# Fitting a minibinder to a Paenibacillus tyrosine-protein phosphatase

How does a small helical protein grip a surface where positive charges sit right beside hydrophobic side chains? This site on a tyrosine-protein phosphatase from Paenibacillus is built mostly of loops, mixing arginines, exposed backbone and nonpolar patches. A binder must cover the nonpolar parts without leaving their polar neighbours stripped of water and unpaired.

Target sequence: MIDIHSHILPALDDGARDMGQTLRMIKQAELQGVTTLIATPHHANGTFINESAVIRRTVDEVNRQLQERGMTVKVLPGQEVRWFGRLMKDLENGKLVTLADSRYLLLEFPSSYVPAAARQTISSLLAANYIPIIAHPERNRAIFQQPSLLYDLIREGALSQVTSHSITGLFGKKIQKFTMDLCRKHCAHFIASDAHHETGRCLNLPTAYEYIGEHLGADYVEGFISRASLVVQNLNIETVEPIRPARKWFGIF

Starting binder, 65 residues: MTPTEREFQYLFLEREFQMEVDGLPGDPEARAILNAAKKAAKEGRKKEAHRLLFILEEVLFKKRQ

Folding the sequences together gives this model.
Amino acid sequence: MIDIHSHILPALDDGARDMGQTLRMIKQAELQGVTTLIATPHHANGTFINESAVIRRTVDEVNRQLQERGMTVKVLPGQEVRWFGRLMKDLENGKLVTLADSRYLLLEFPSSYVPAAARQTISSLLAANYIPIIAHPERNRAIFQQPSLLYDLIREGALSQVTSHSITGLFGKKIQKFTMDLCRKHCAHFIASDAHHETGRCLNLPTAYEYIGEHLGADYVEGFISRASLVVQNLNIETVEPIRPARKWFGIF
Amino acid sequence: MTPTEREFQYLFLEREFQMEVDGLPGDPEARAILNAAKKAAKEGRKKEAHRLLFILEEVLFKKRQ
Repeated sequence: MIDIHSHILPALDDGARDMGQTLRMIKQAELQGVTTLIATPHHANGTFINESAVIRRTVDEVNRQLQERGMTVKVLPGQEVRWFGRLMKDLENGKLVTLADSRYLLLEFPSSYVPAAARQTISSLLAANYIPIIAHPERNRAIFQQPSLLYDLIREGALSQVTSHSITGLFGKKIQKFTMDLCRKHCAHFIASDAHHETGRCLNLPTAYEYIGEHLGADYVEGFISRASLVVQNLNIETVEPIRPARKWFGIF
Repeated sequence: MTPTEREFQYLFLEREFQMEVDGLPGDPEARAILNAAKKAAKEGRKKEAHRLLFILEEVLFKKRQ
């Protein structure tokens, strides 16, 4: 198994605090049958700035520690990039880190809205031969209220990654139901842990895949696993035509 | 507003959104922790504000069980 979204690098963001916690989280991944973790520290979110050099150096140190301990997990470089106005310039200048040095960029919106320029940003990334993966859209209030915002971005060529904990119910039944609807309608392309700690928001991919298999079937599980592998291989991903999700009625009236 | 102040506003809105979908928008324990996080952020205590947001997430997780 491959986890494309995790906060496992020590002391770079609100994830792992030190190398000891990093190693405990990676040991959990190893015991779950994870072979590859993409480290995606927060970048440009107003609180954390983590550019290519520090990410790559930290990934190299983590892998050195894993090798010394005979651990089988490999950590690859990545970044959870908060949308910002100069994103394209920084990407072109080599300041950003794609997932596993691939064409795939993990892109986070602010939690309360989808930027007005989101479609323009998707178009610009695609024209530059990068494929945006929208992080945890089920945790975005605007997308939860109006799922067509996500659907429209997917129709423009974006992909999306839902959080394994949204599927397993850590964030409650309403988020779980919404997330499962996105999965069923082909508006979600990846499941990743977004792990921050060895408890609570921990690595739990097997549990999420088991839930998907029980409720949506083995073909959905195979699709999620295969697409994560294609990211690491830097190969094209063929998608199923998305179905437009229904608009939610809550809290507006 | 600075980028850091804007990010804290988004984090508070995320927690309020989670409380609404949990059916706990007025829960006294959760509201007290969120308000303490807002105060810490307003007073420039960034590490404390992040810690309180983490505690709030764990409290909401336990209340959903």

Nothing here has been assayed; every structure and every effect on binding is a model's prediction.

The binder meets the target with helices 1 and 3. Each variant is made from, and compared with, the reference: the best design so far, initially the starting binder.

## 1. F17L

Swap in F17L and the design ends up a weaker binder in the prediction. Binder Phe17, on helix 1, rests against target Arg141, Phe144 and Ile175. Leucine is also hydrophobic, but may lack the reach and flat face to cover this patch. The variant cannot be placed reliably, so its contacts are unknown. Phe17 stays.

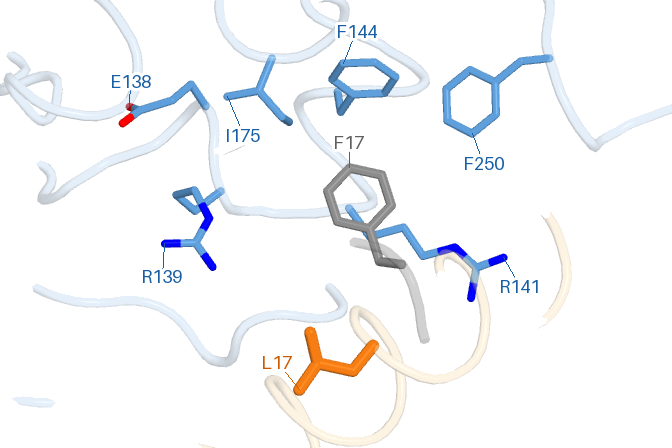
F17L overlaid on the earlier design's pose, with the old side chain gray, the new one orange, and target residues including Arg141, Phe144 and Ile175 blue. Each close-up shows one of several predicted models, with close polar atoms joined by dashes; some don't hold up in repeat predictions, and the text doesn't count them.

## 2. D22L and R64N

What D22L with R64N does to predicted binding is improve it greatly. On helix 3, binder Arg64 lies against target Phe171 and hydrogen-bonds to the Leu170 backbone; Asn64 bonds to the backbones of both Gly169 and Leu170. Binder position 22, on helix 1, only grazes target Phe171 and Gly172 before and after.

A short amide may suit this loop, and removing an acid near Phe171 may also help, but the effects cannot be separated. Both substitutions enter the reference.

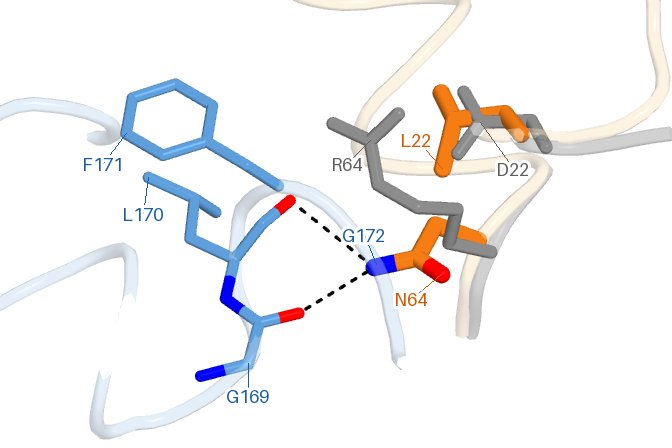
R64N and D22L beside target Gly169, Leu170, Phe171 and Gly172.

## 3. Y10A and F61Y

Y10A with F61Y leaves predicted affinity about level. Binder Tyr10, on helix 1, hydrogen-bonds to target Asn45 in this reference, whereas Ala10 bonds through its backbone to target Ser111. On helix 3, binder Phe61 contacts target Leu170, Phe171, Gly200 and Arg201, and Tyr61 keeps all but Gly200. The substitutions could each be neutral or could cancel. Neither is kept.

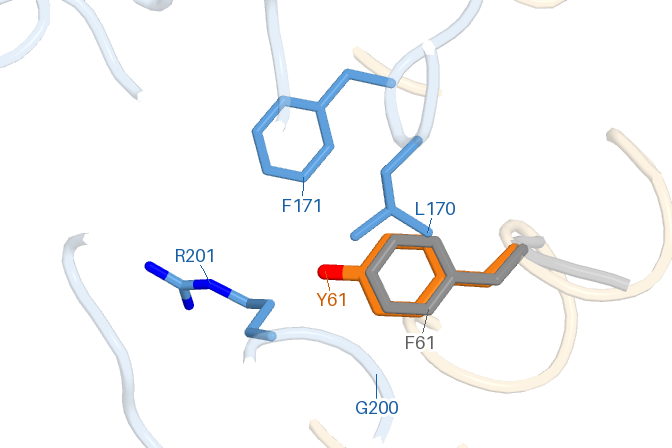
F61Y with target Leu170, Phe171, Gly200 and Arg201.

## 4. E14K

Swap in E14K and the binder ends up far weaker in the model. Binder Glu14, on helix 1, forms a salt bridge with target Arg139. No dependable placement emerges for the variant, but reversing the charge probably turns that attraction into repulsion. Glu14 remains.

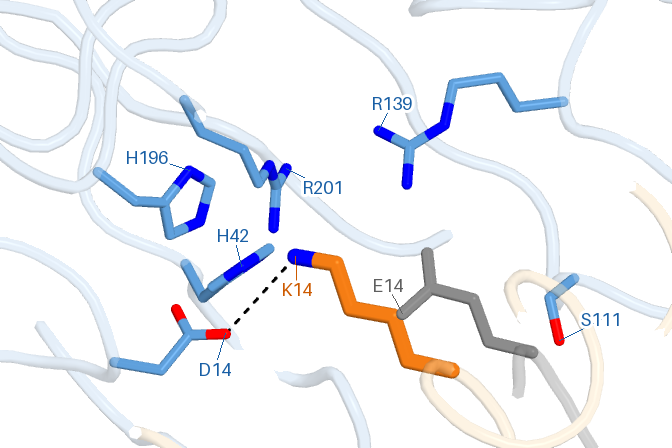
E14K among target residues including Ser111, Arg139 and Arg201.

## 5. F17V

The computed effect of F17V on binding is a large reduction. In this reference, binder Phe17 spans target Arg139, Asn140, Arg141, Phe144 and Ile175. Where valine would sit is uncertain, but it is probably too short to fill that space, and its branching near the backbone is unfavorable in helices. The reference stands.

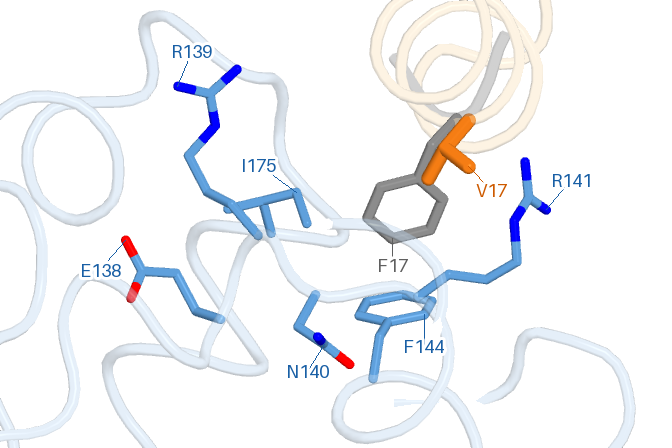
F17V overlaid on the earlier design's pose, near target Arg139, Asn140, Arg141, Phe144 and Ile175.

## 6. F17Y and F61V

F17Y with F61V brings a large predicted affinity loss. Both binder rings are well packed in the reference, and the variant yields no trustworthy complex. Tyr17 may bury an unpaired hydroxyl, while Val61 offers less surface to target Leu170 and Phe171. Either or both could be responsible, and neither is carried forward.

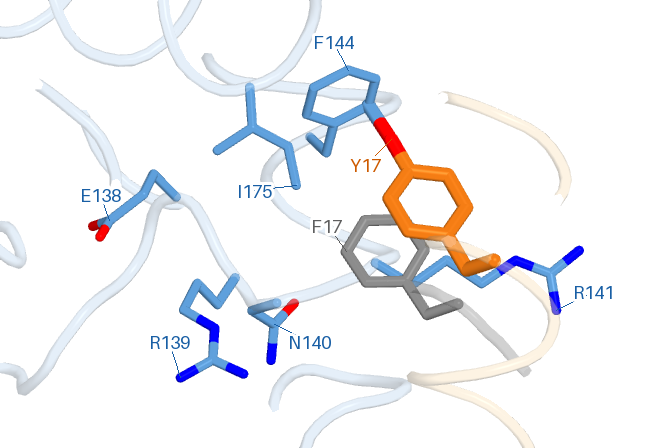
F17Y near target Glu138, Arg139, Asn140, Arg141, Phe144 and Ile175.

## 7. E20Q and F61Q

Put in E20Q and F61Q and the design is predicted to bind far more weakly. Binder Glu20, on helix 1, gives up the charge that pairs with target Arg141, and binder Phe61 trades its hydrophobic ring for a polar amide. Both changes are plausibly costly, though the new contacts cannot be established. The pair is dropped.

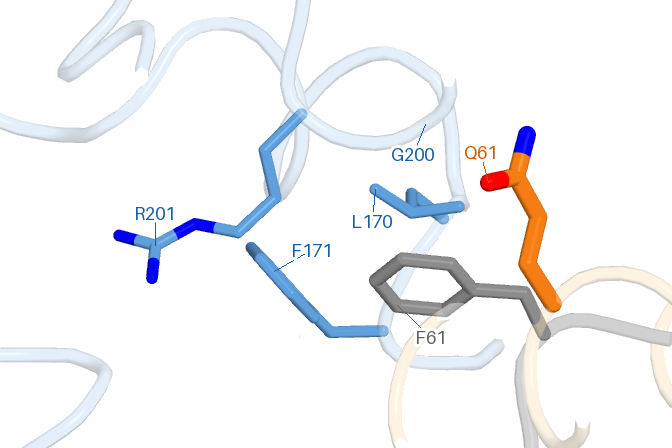
F61Q beside target Leu170, Phe171, Gly200 and Arg201.

## 8. Y10R and V21A

What Y10R with V21A does to modelled binding is reduce it sharply. Binder Arg10 loses tyrosine's hydrogen bond to target Asn45 and, although it contacts Pro110 and Ser111, brings a positive charge close to target Arg82. Further along helix 1, binder Val21 touches target Phe144 and Ile175, while Ala21 reaches only Ile175. Repulsion and thinner packing may both contribute. The reference is unchanged.

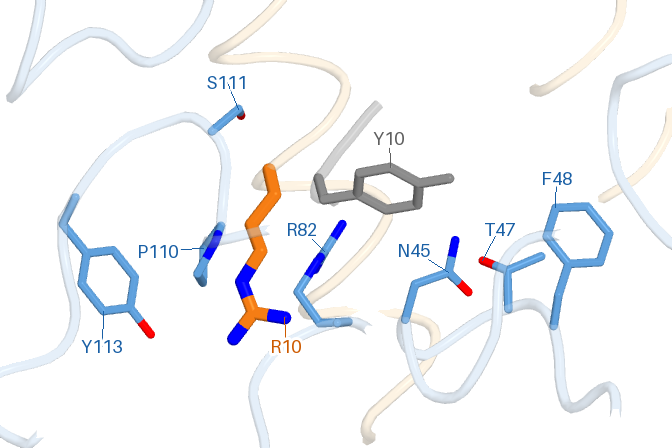
Y10R with target residues including Asn45, Arg82, Pro110 and Ser111.

## 9. F61Y

F61Y alone gives a predicted affinity loss. Binder Tyr61 touches the same target residues as Phe61, so its contacts do not explain the result. Nearby, binder Glu57 stops packing against target Arg201, and binder Arg15 comes close to that like charge. Phe61 stays.

Compare variant 3, where the same substitution accompanies Y10A at no net cost. This suggests that Y10A helps there.

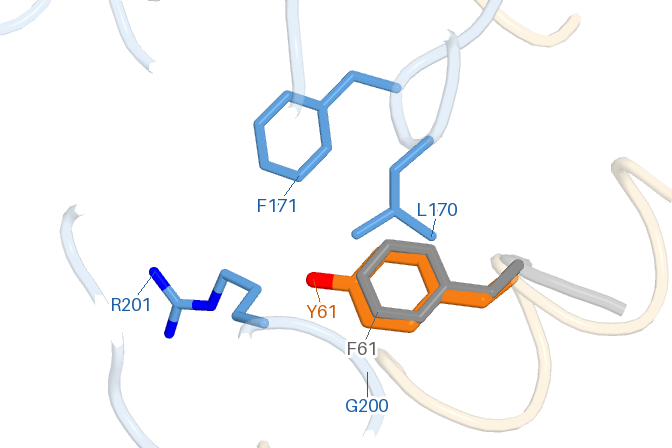
F61Y alongside target Leu170, Phe171, Gly200 and Arg201.

## 10. L13N

Swap in L13N and the design ends up a stronger predicted binder. Binder position 13, on helix 1, only brushes target Ser112 and Arg141 with either side chain, and an amide may suit this polar rim better than leucine.

Elsewhere, binder Thr4 regains a hydrogen bond to the backbone of target Gly46, and binder Glu7 a salt bridge with target Arg82. Those contacts also return in variants 3 and 8, so they are not a sufficient explanation. L13N joins the reference.

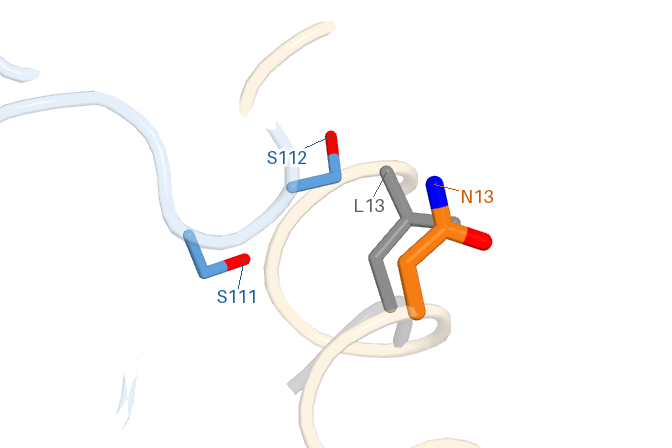
L13N near target Ser111 and Ser112.

## 11. E20D

What E20D does to predicted binding is essentially nothing. Binder Asp20 keeps the salt bridge that Glu20 makes with target Arg141, perhaps because the flexible arginine accommodates a shorter partner. The reference retains Glu20.

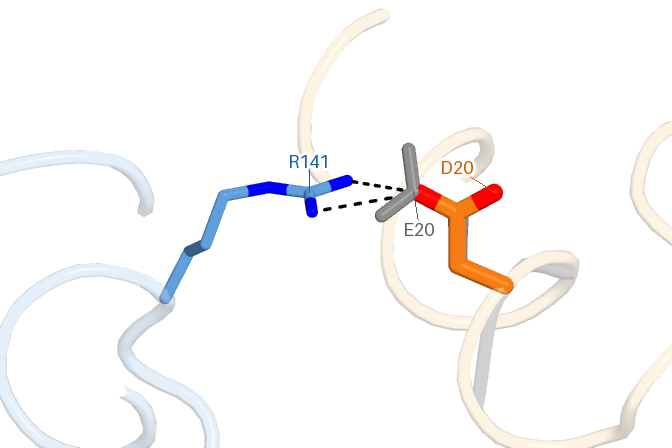
E20D beside target Arg141.

## 12. E7W and Q18M

E7W with Q18M, both on helix 1, lowers predicted affinity. Binder Trp7 lies against target His42, Thr47 and Phe48, giving up glutamate's contacts with Asn45 and Gly46 and its salt bridge with Arg82. Binder Met18 settles against target Phe171, which Gln18 only skims.

The added hydrophobic contact apparently fails to repay what is disturbed, which includes the hydrogen bond from binder Tyr10 to target Tyr113. Neither substitution is tested alone, and neither is kept.

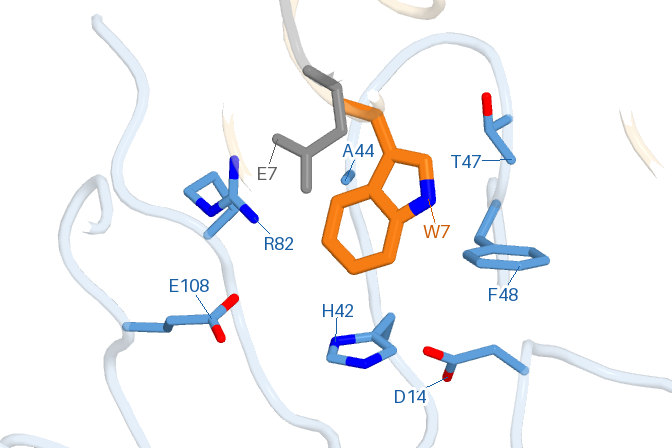
E7W among target residues including His42, Thr47, Phe48 and Arg82.

## 13. E7S and Y10D

Introduce E7S and Y10D and the binder ends up stronger in the model. Binder Ser7 keeps contact with target Gly46 but gives up the salt bridge with Arg82. Binder Asp10 takes over that pairing. It loses tyrosine's contacts with target Tyr113, stays against Pro110, and hydrogen-bonds to both the side chain and backbone of Ser111.

Unlike in variant 12, target Arg82 receives a replacement acid, which may explain the difference. The credit belongs to the pair, and both enter the reference.

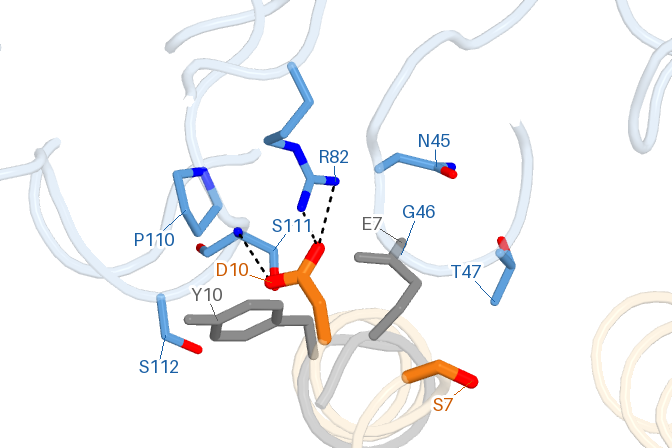
Y10D and E7S with target residues including Gly46, Arg82, Pro110 and Ser111.

## 14. E58D

The expected effect of E58D on binding is negligible. Binder Glu58, on helix 3, scarcely reaches target Gly200, and Asp58 makes no lasting contact, so there seems little to lose. Glu58 stays.

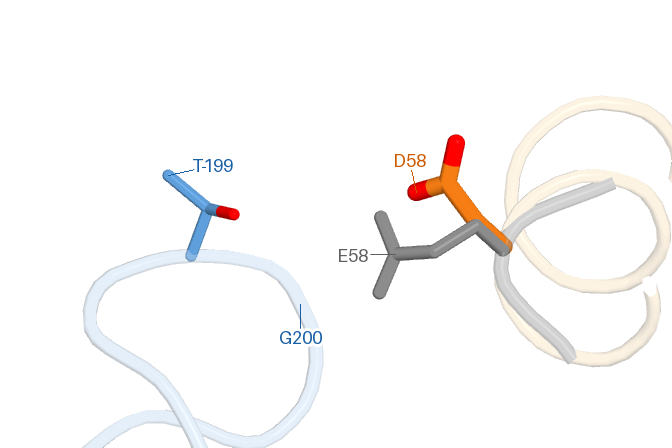
E58D near target Thr199 and Gly200.

## 15. F17W and E57S

F17W with E57S produces a predicted affinity loss. Binder Trp17 retains contact with target Arg141 and Phe144 but loses Arg139, Asn140 and Ile175. On helix 3, binder Glu57 forms salt bridges with target Arg139 and Arg201, whereas Ser57 finds no stable partner. An oversized ring, the missing charge or both may account for the result. Neither substitution is kept.

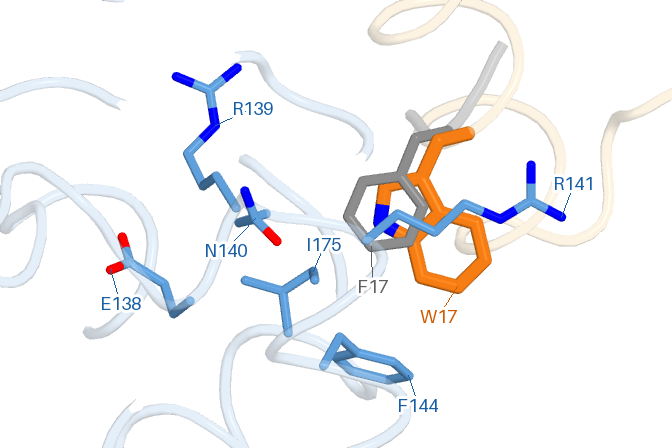
F17W near target Glu138, Arg139, Asn140, Arg141, Phe144 and Ile175.

## What this target wants from a binder

The best design is variant 13, which carries E7S, Y10D, L13N, D22L and R64N and is predicted to bind far better than the start. Its interface is modelled with confidence.

Final sequence: MTPTERSFQDLFNEREFQMEVLGLPGDPEARAILNAAKKAAKEGRKKEAHRLLFILEEVLFKKNQ

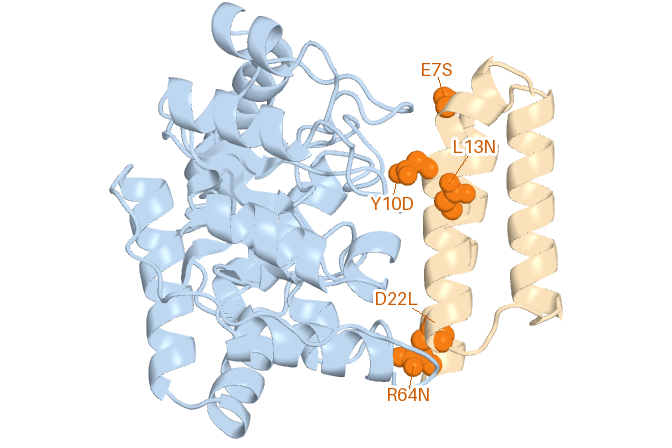
The final complex, with the target pale blue, the binder pale orange, and side chains that differ from the start as orange spheres.

The predictions favor acids facing the target's arginines: binder Asp10 with Arg82, Glu14 with Arg139, either acid at position 20 with Arg141, and Glu57 with Arg139 and Arg201. Only at position 14 is the charge tested in isolation.

For packing, they favor phenylalanine at binder position 17, against target Phe144 and Ile175 with binder Val21 alongside, and at position 61, against target Leu170 and Phe171. Around these anchors they favor compact polar side chains: binder Asn13 and, on evidence from paired substitutions, Ser7 and Asn64.

They disfavor positive charge at binder position 14 and probably 10, smaller aliphatic side chains at 17, and tyrosine at 61. Larger rings at 17 also look risky, though they appear only in combination with other substitutions.